The binder covers a mixed surface on UPF0260 protein E5163_00585, from Pseudomonadota: the edge of a short strand, several loops bearing nonpolar side chains, and an acidic helical region near the C-terminus. The binder itself is a 66-residue miniprotein with two helices and two strands. All structures and binding effects here are model predictions, not measurements.

Target sequence: MAADKPFYETKSLAQMSAHEWESLCDGCGKCCVLLLQDPEEEGGTVWRTDVGCRLLDLTTVRCSDYRNRHARVPGCVKLSPDNVGTLDWMPKTCAYRLIHEGKPLPDWHPLKTGDPDSTRKAGMSVHGRLVSERDLDEQEIEDRIVGENR

Starting binder: GIIEKALEMLEKIKKIPHPPNVRFILRLDGISIIMDPSESKKKFEKRIKKKTKKFLKKYGKKYFKQ

Folding the sequences together gives this model.
Amino acid sequence: MAADKPFYETKSLAQMSAHEWESLCDGCGKCCVLLLQDPEEEGGTVWRTDVGCRLLDLTTVRCSDYRNRHARVPGCVKLSPDNVGTLDWMPKTCAYRLIHEGKPLPDWHPLKTGDPDSTRKAGMSVHGRLVSERDLDEQEIEDRIVGENR
Amino acid sequence: GIIEKALEMLEKIKKIPHPPNVRFILRLDGISIIMDPSESKKKFEKRIKKKTKKFLKKYGKKYFKQ
Repeated sequence: MAADKPFYETKSLAQMSAHEWESLCDGCGKCCVLLLQDPEEEGGTVWRTDVGCRLLDLTTVRCSDYRNRHARVPGCVKLSPDNVGTLDWMPKTCAYRLIHEGKPLPDWHPLKTGDPDSTRKAGMSVHGRLVSERDLDEQEIEDRIVGENR
Repeated sequence: GIIEKALEMLEKIKKIPHPPNVRFILRLDGISIIMDPSESKKKFEKRIKKKTKKFLKKYGKKYFKQ
């Protein structure tokens, strides 16, 4: 059997199976960080916090209940092939964004290294940099702004 | 009141272009309300009623009896 090129070099996002789609996530955790916006400021600044989603396991940087995440956290990011290209707030290193833009995966991506921890080892993970939403009152969350989301 | 204004704002933020994972922060009468535009009105109302009731129980006699 001849060796084939990997799916992430040959398929568009729309062509991927559900399994292939889910394997693209590099585990960086950046999409599980809460963003804040003032509703009275149209087109206003989006602020980044160091607060992780209540379902994010801060040790593994993985969702603790991935299958039910949208039911438990309605604001959880729901990426699709149709919306990736319109989301300027996506991390520039996100595999979904890179594939949409026709760019290669980084050399540290777990699909290339075979190491599930390679994103963290490369310093591209939120590991060790967050507090959990479940440990904070809502009033405390606004105090956790760390900068603009750029 | 607080709950009615928060519900009106929830409907407004659903129409504002925003990132999918954003939360909106609304400050009303010393209470900070974190709003999720993807949350149903029913779930949001229930959550806010609990929060405002708890806040008034804790602080109501000290701050609102004057």

At the start, the binder's first strand pairs with the target's strand through backbone hydrogen bonds from R23 and I25 to target L35 and Q37. The preceding loop rests against target W89, while binder R27, R47 and K51 form salt bridges with the acidic region. Each trial is compared with the reference, the best design up to that point.

## Trial 1: I25L

What happens when I25L replaces an isoleucine in the binder's first strand with its isomer?

Result: Predicted binding is essentially unchanged, and the starting design remains the reference. Both residues lie against target E142 and hydrogen-bond to Q37 through the backbone. Neither contact appears to depend on where the side chain branches.

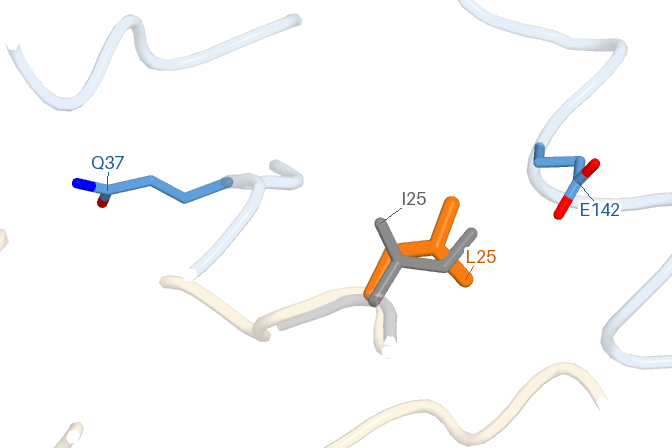
I25L beside target Q37 and E142, with the old side chain in gray, the new one in orange and target residues in blue. The close-ups each come from a single predicted structure, whose polar contacts are dashed; a bond that most other predictions lack is treated as absent in the text.

## Trial 2: I13V/S32T

How does the binder fare with I13V/S32T, which removes a methyl group in the first helix and adds one in the second strand?

Result: Predicted binding is improved, and both mutations are carried forward. V13 still touches target P39. T32 keeps serine's contact with target Q139 but lacks its hydrogen bond to E142 in this model. These contacts do not explain the gain. Threonine's preference for strands may help, but neither mutation can be credited separately.

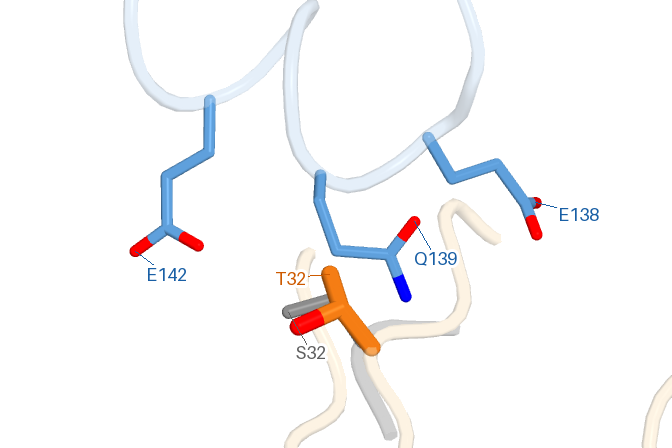
S32T with target E138, Q139 and E142.

## Trial 3: S38V

Does S38V, which makes a binder loop residue nonpolar, make a difference?

Result: Predicted binding stays about level, so S38 is kept. Valine rests on target P74 as serine does. Nearby, binder D36 loses its hydrogen bond to the backbone of target G75, with no evident net cost.

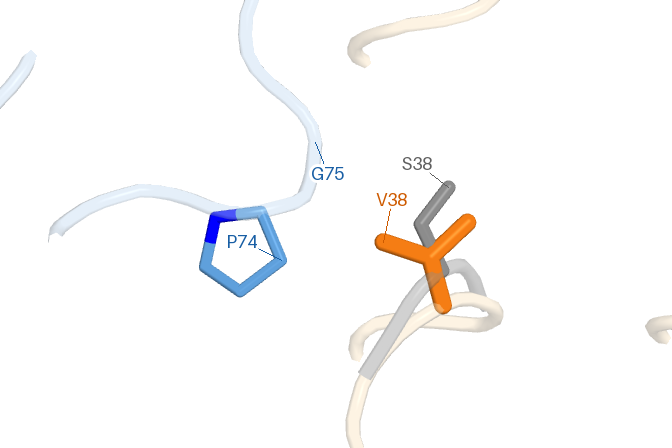
S38V near target P74 and G75.

## Trial 4: F24D

What follows when F24D puts a short acid in place of an aromatic ring in the first strand?

Result: This is a predicted loss, and the mutation is dropped. Phenylalanine lies across target Q37 and P39, whereas aspartate reaches only P39. Binder I16, P19 and V22 also lose contacts, although others appear. A small charged group is probably a poor substitute for the ring's broad nonpolar face.

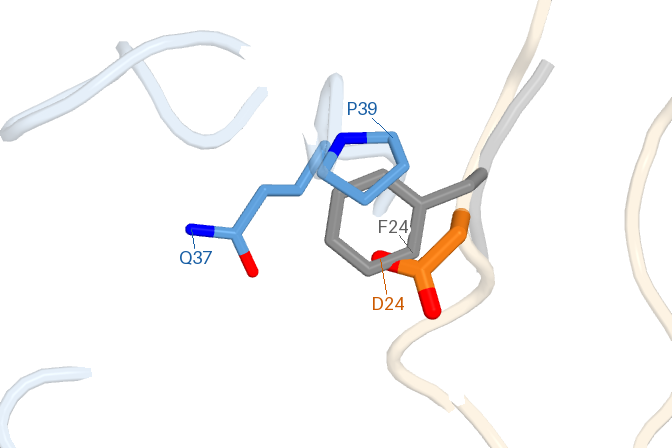
F24D with target Q37 and P39.

## Trial 5: F24N/S38Y

What about F24N/S38Y, with a neutral amide at the same strand position and an aromatic ring in the loop?

Result: Predicted binding is reduced, and neither mutation is kept. N24 touches target P39 and hydrogen-bonds to Q37 instead of packing against it, while Y38 spans target P74 and G75. Binder I16 again loses touch with P39. Trial 4 makes the missing phenylalanine a likely cause, though the pair does not isolate it.

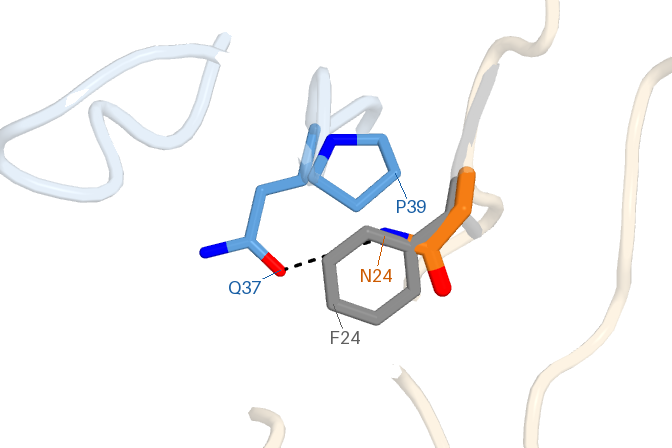
F24N with target Q37 and P39.

## Trial 6: F24Y

How does F24Y, which adds only a hydroxyl to the ring, compare?

Result: It brings a predicted loss, so F24 stays. Tyrosine keeps the contacts with target Q37 and P39 and adds a hydrogen bond to Q37. However, binder V13 and I16 both leave P39, and D36 loses its bond to target G75. All three polar replacements at position 24 come with loss of the I16 contact, suggesting that a fully nonpolar ring best supports the cluster around P39.

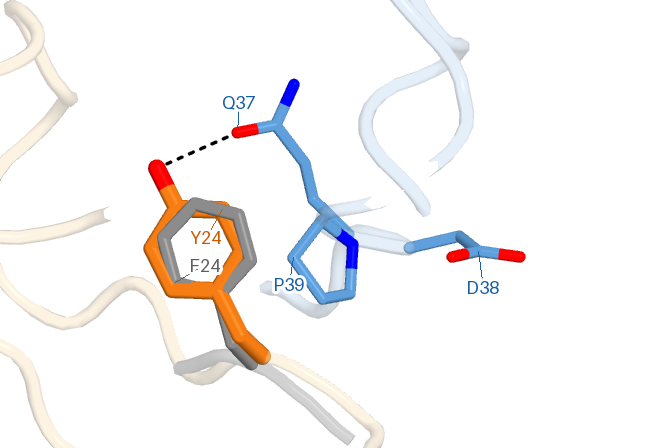
F24Y beside target Q37, D38 and P39.

## Trial 7: I33T/E39R

What is the effect of I33T/E39R, which makes a second-strand residue polar and reverses a charge in the following loop?

Result: Predicted binding is reduced, and the reference stands. T33 hydrogen-bonds to target E138, which isoleucine only grazes, and binder position 39 has no lasting target contact in either form. Meanwhile, binder I34 loses its backbone bond to E138, and I25 and T32 lose contact with target L36 and Q139, respectively. The strands may sit less well, but either mutation could be responsible.

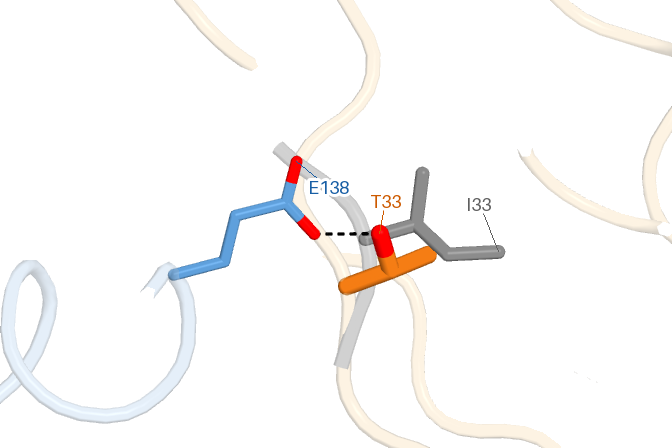
I33T next to target E138.

## Trial 8: N21M

What does N21M, a longer and nonpolar side chain in the loop before the first strand, do?

Result: There is no clear predicted gain or loss, and N21 is retained. Asparagine only brushes the target in this reference. Methionine reaches target L34, C53 and V73, and its backbone bonds to L35 and G75. Binder I16 and V22 give up contacts, however, which may cancel the benefit.

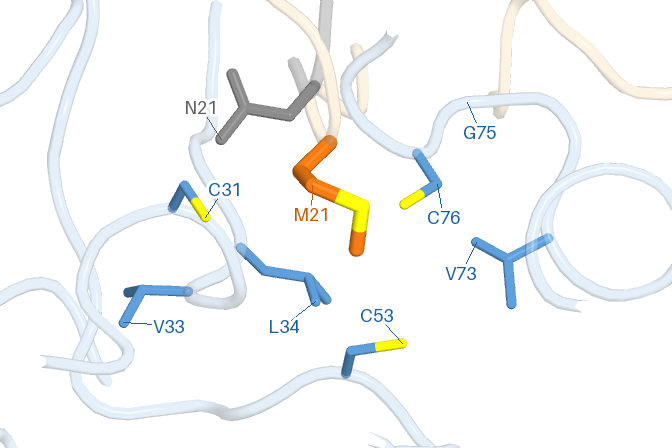
N21M among target C31, V33, L34, C53, V73, G75 and C76.

## Trial 9: K43E

Does the charge reversal K43E in the binder's second helix matter?

Result: Predicted binding is about the same, and lysine stays. It makes only glancing contact with target A71, and glutamate has no consistent partner. The position seems too peripheral for its charge to count for much.

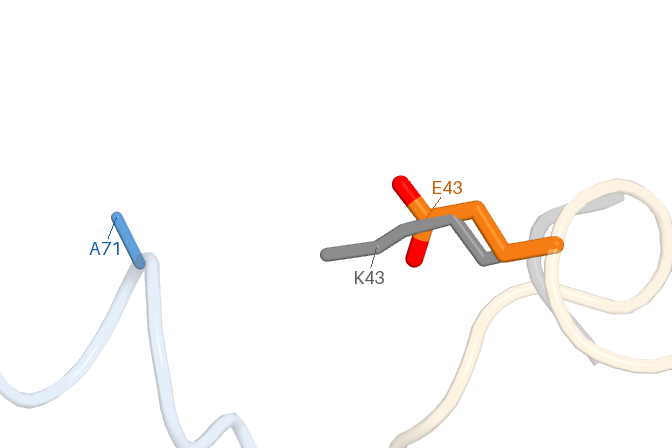
K43E near target A71.

## Trial 10: V22Y

What happens when V22Y enlarges the loop residue just before the first strand?

Result: The model gives a predicted loss, so valine is kept. Valine nestles against target L35, L36 and Q37. Tyrosine retains only L35 of these and reaches V46 instead. Binder I16 and P19 lose packing, and R27 loses a salt bridge to target D38. The ring is probably too bulky to sit along the strand as valine does.

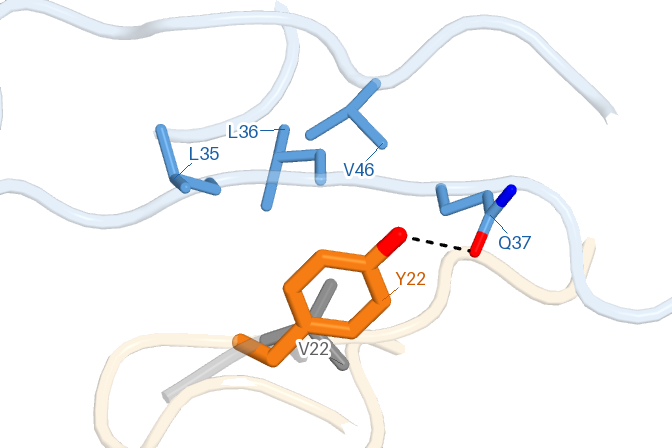
V22Y with target L35, L36, Q37 and V46.

## Trial 11: I16E/I34R

How does the design respond to I16E/I34R, which puts charges in the loop after the first helix and in the second strand?

Result: Predicted binding is sharply reduced, and the pair is discarded. I16 rests on target P39, whereas E16 gives up that contact and lies near the like charge of target E42. R34 still touches target E138 and gains a salt bridge to E133, but loses the backbone hydrogen bond to E138. Binder R27 and D36 also lose polar contacts. Repulsion and lost nonpolar packing plausibly contribute, though each mutation's share is unknown.

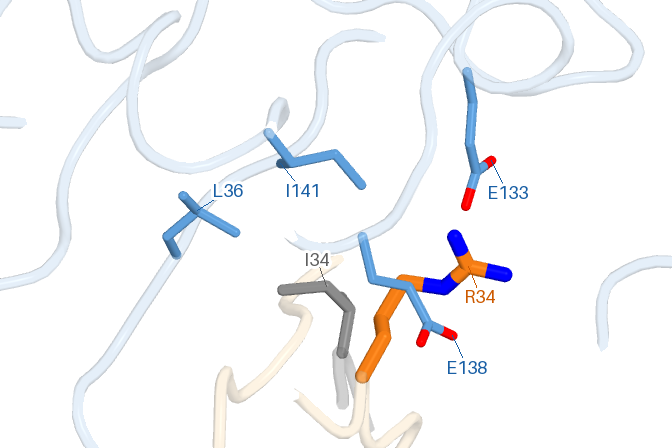
I34R among target L36, E133, E138 and I141.

## Trial 12: P19Q

What comes of P19Q, which swaps a rigid proline for a flexible amide in the loop before the first strand?

Result: This is a predicted gain, and P19Q joins I13V/S32T in the reference. Proline lies against target V46 and W89. Glutamine keeps W89, extends to L87 and D88, and hydrogen-bonds to the backbone of T86 and D88. Binder P20 and N21 gain backbone bonds to target W89 and G75, respectively. Some packing disappears elsewhere, but glutamine's reach and amide group appear to anchor the loop better.

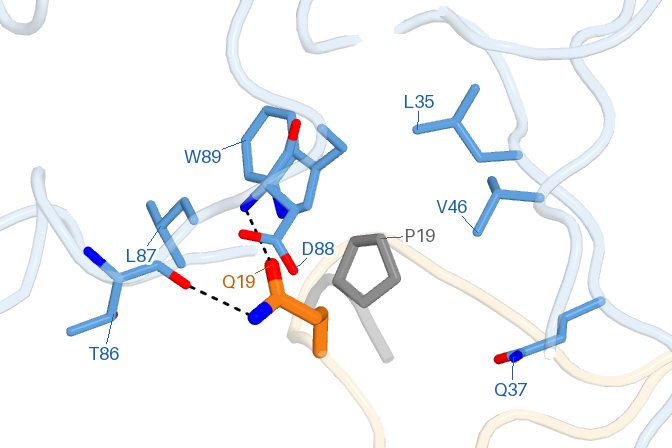
P19Q with target V46, T86, L87, D88 and W89, along with L35 and Q37.

## Trial 13: R23S/I33F

How does R23S/I33F fare, shortening a first-strand side chain and enlarging one in the second strand?

Result: Predicted binding is reduced, and neither mutation goes forward. S23 preserves the backbone pairing with target L35 and Q37, but lacks arginine's packing on L34 and salt bridge to E133. F33, like isoleucine, hardly reaches target E138. The missing arginine contacts are the likelier explanation, although an effect of I33F cannot be excluded.

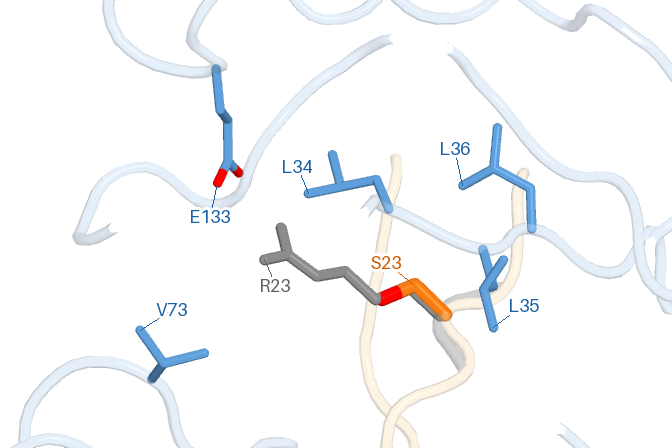
R23S with target L34, L35, L36, V73 and E133.

## Trial 14: T32S/D36V

What if T32S/D36V restores serine in the second strand and removes an acid from the next loop?

Result: Predicted binding holds roughly steady, and the reference is unaltered. In this reference T32 hydrogen-bonds to target Q139 and E142, and serine keeps both bonds while losing the packing on E142. V36 exchanges aspartate's bond to the target G75 backbone for contact with P74, which binder S38 vacates. Binder K58 and Y59 pick up polar contacts with target E140 and D137. These exchanges may simply balance.

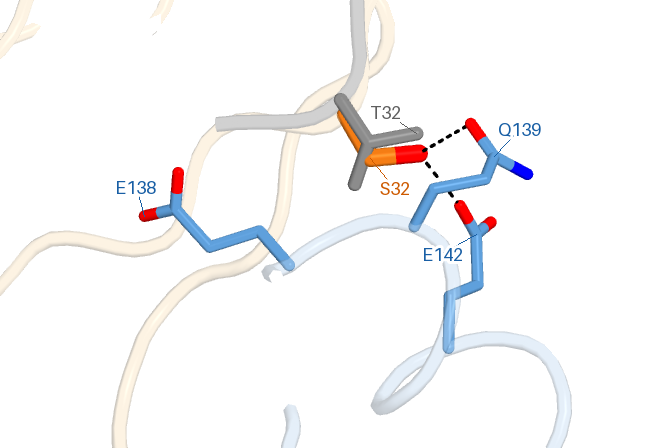
T32S with target E138, Q139 and E142.

## Trial 15: K43F

What does K43F, an aromatic ring in the second helix, change?

Result: Predicted binding is effectively unchanged, so K43 remains. Phenylalanine finds no stable contact to replace lysine's faint one with target A71. As in trial 9, this side chain seems to contribute little.

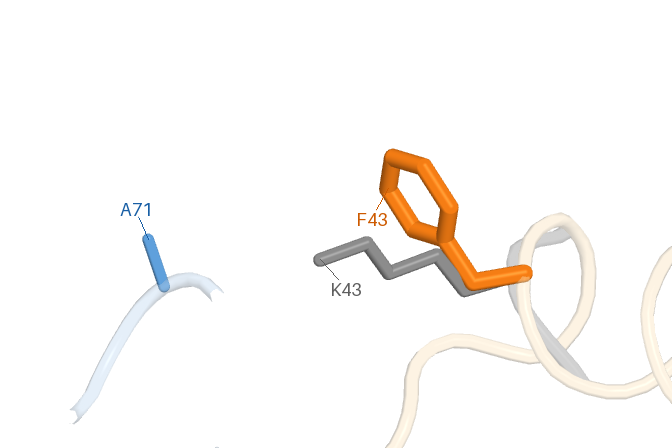
K43F near target A71.

## Trial 16: L26V

What is the effect of L26V, a smaller nonpolar residue in the first strand?

Result: Predicted binding is improved, and V26 enters the reference. Both side chains touch target P39, so the contacts offer no explanation. Valine branches close to the backbone and favors strands, which may steady the segment that pairs with the target.

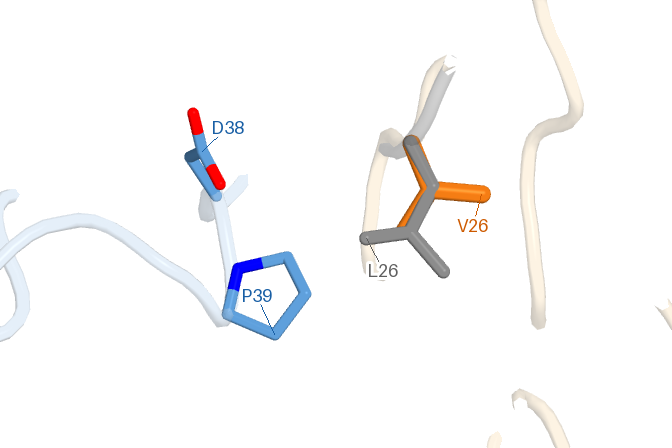
L26V beside target D38 and P39.

## Trial 17: M9Q

Does M9Q, a polar residue of similar length in the first helix, alter the picture?

Result: No appreciable change in binding is predicted, and M9 is kept. By now methionine only skims target E40, and glutamine is similarly marginal at P39 and E40. Neither seems close enough to matter much.

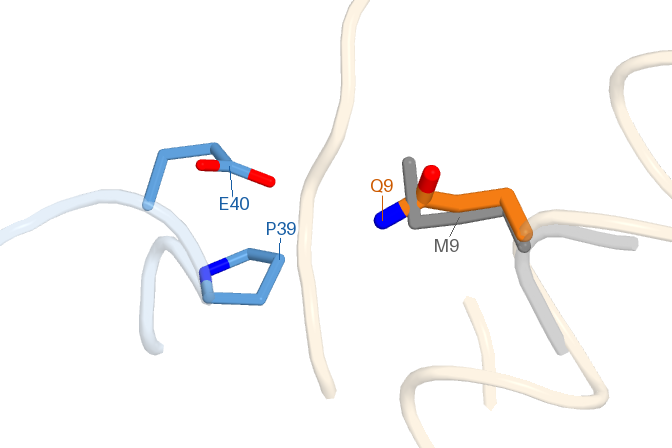
M9Q near target P39 and E40.

## The final design

The best design overall carries I13V/P19Q/L26V/S32T, a large predicted gain over the start, and its interface is modelled with confidence.

Final binder: GIIEKALEMLEKVKKIPHQPNVRFIVRLDGITIIMDPSESKKKFEKRIKKKTKKFLKKYGKKYFKQ

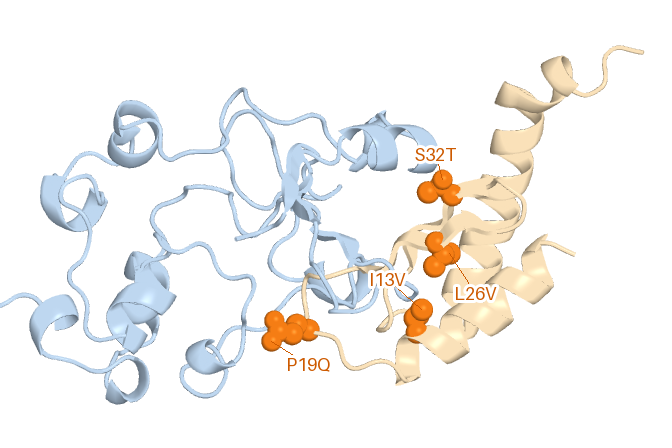
The final complex, with the target in pale blue, the binder in pale orange and side chains that differ from the start as orange spheres.

## What this target wants

The predictions favor a binder strand paired with target L35 and Q37 through the backbone at positions 23 and 25, with isoleucine or leucine at 25. Around target P39 they favor a nonpolar cluster of binder F24, V13, I16 and V26. In the preceding loop, compact valine suits position 22, and glutamine at 19 reaches the backbone of target T86 and D88.

Toward the acidic region, the favored design has binder R23, R27, R47 and K58 for salt bridges, a small hydroxyl-bearing residue at 32, and nonpolar I34 against target L36, E138 and I141. Support for these comes from modelled contacts and paired mutations, so it is less direct. Binder positions 9, 21, 38 and 43 tolerate the single mutations tried.

The predictions argue against polar replacements for F24 and a bulky ring at 22. They also disfavor charging positions 16 and 34 together, and both pairs that replace I33, one of which also removes R23. An added hydrogen bond or salt bridge does not ensure a predicted gain, especially when packing along the target strand or around P39 is lost with it.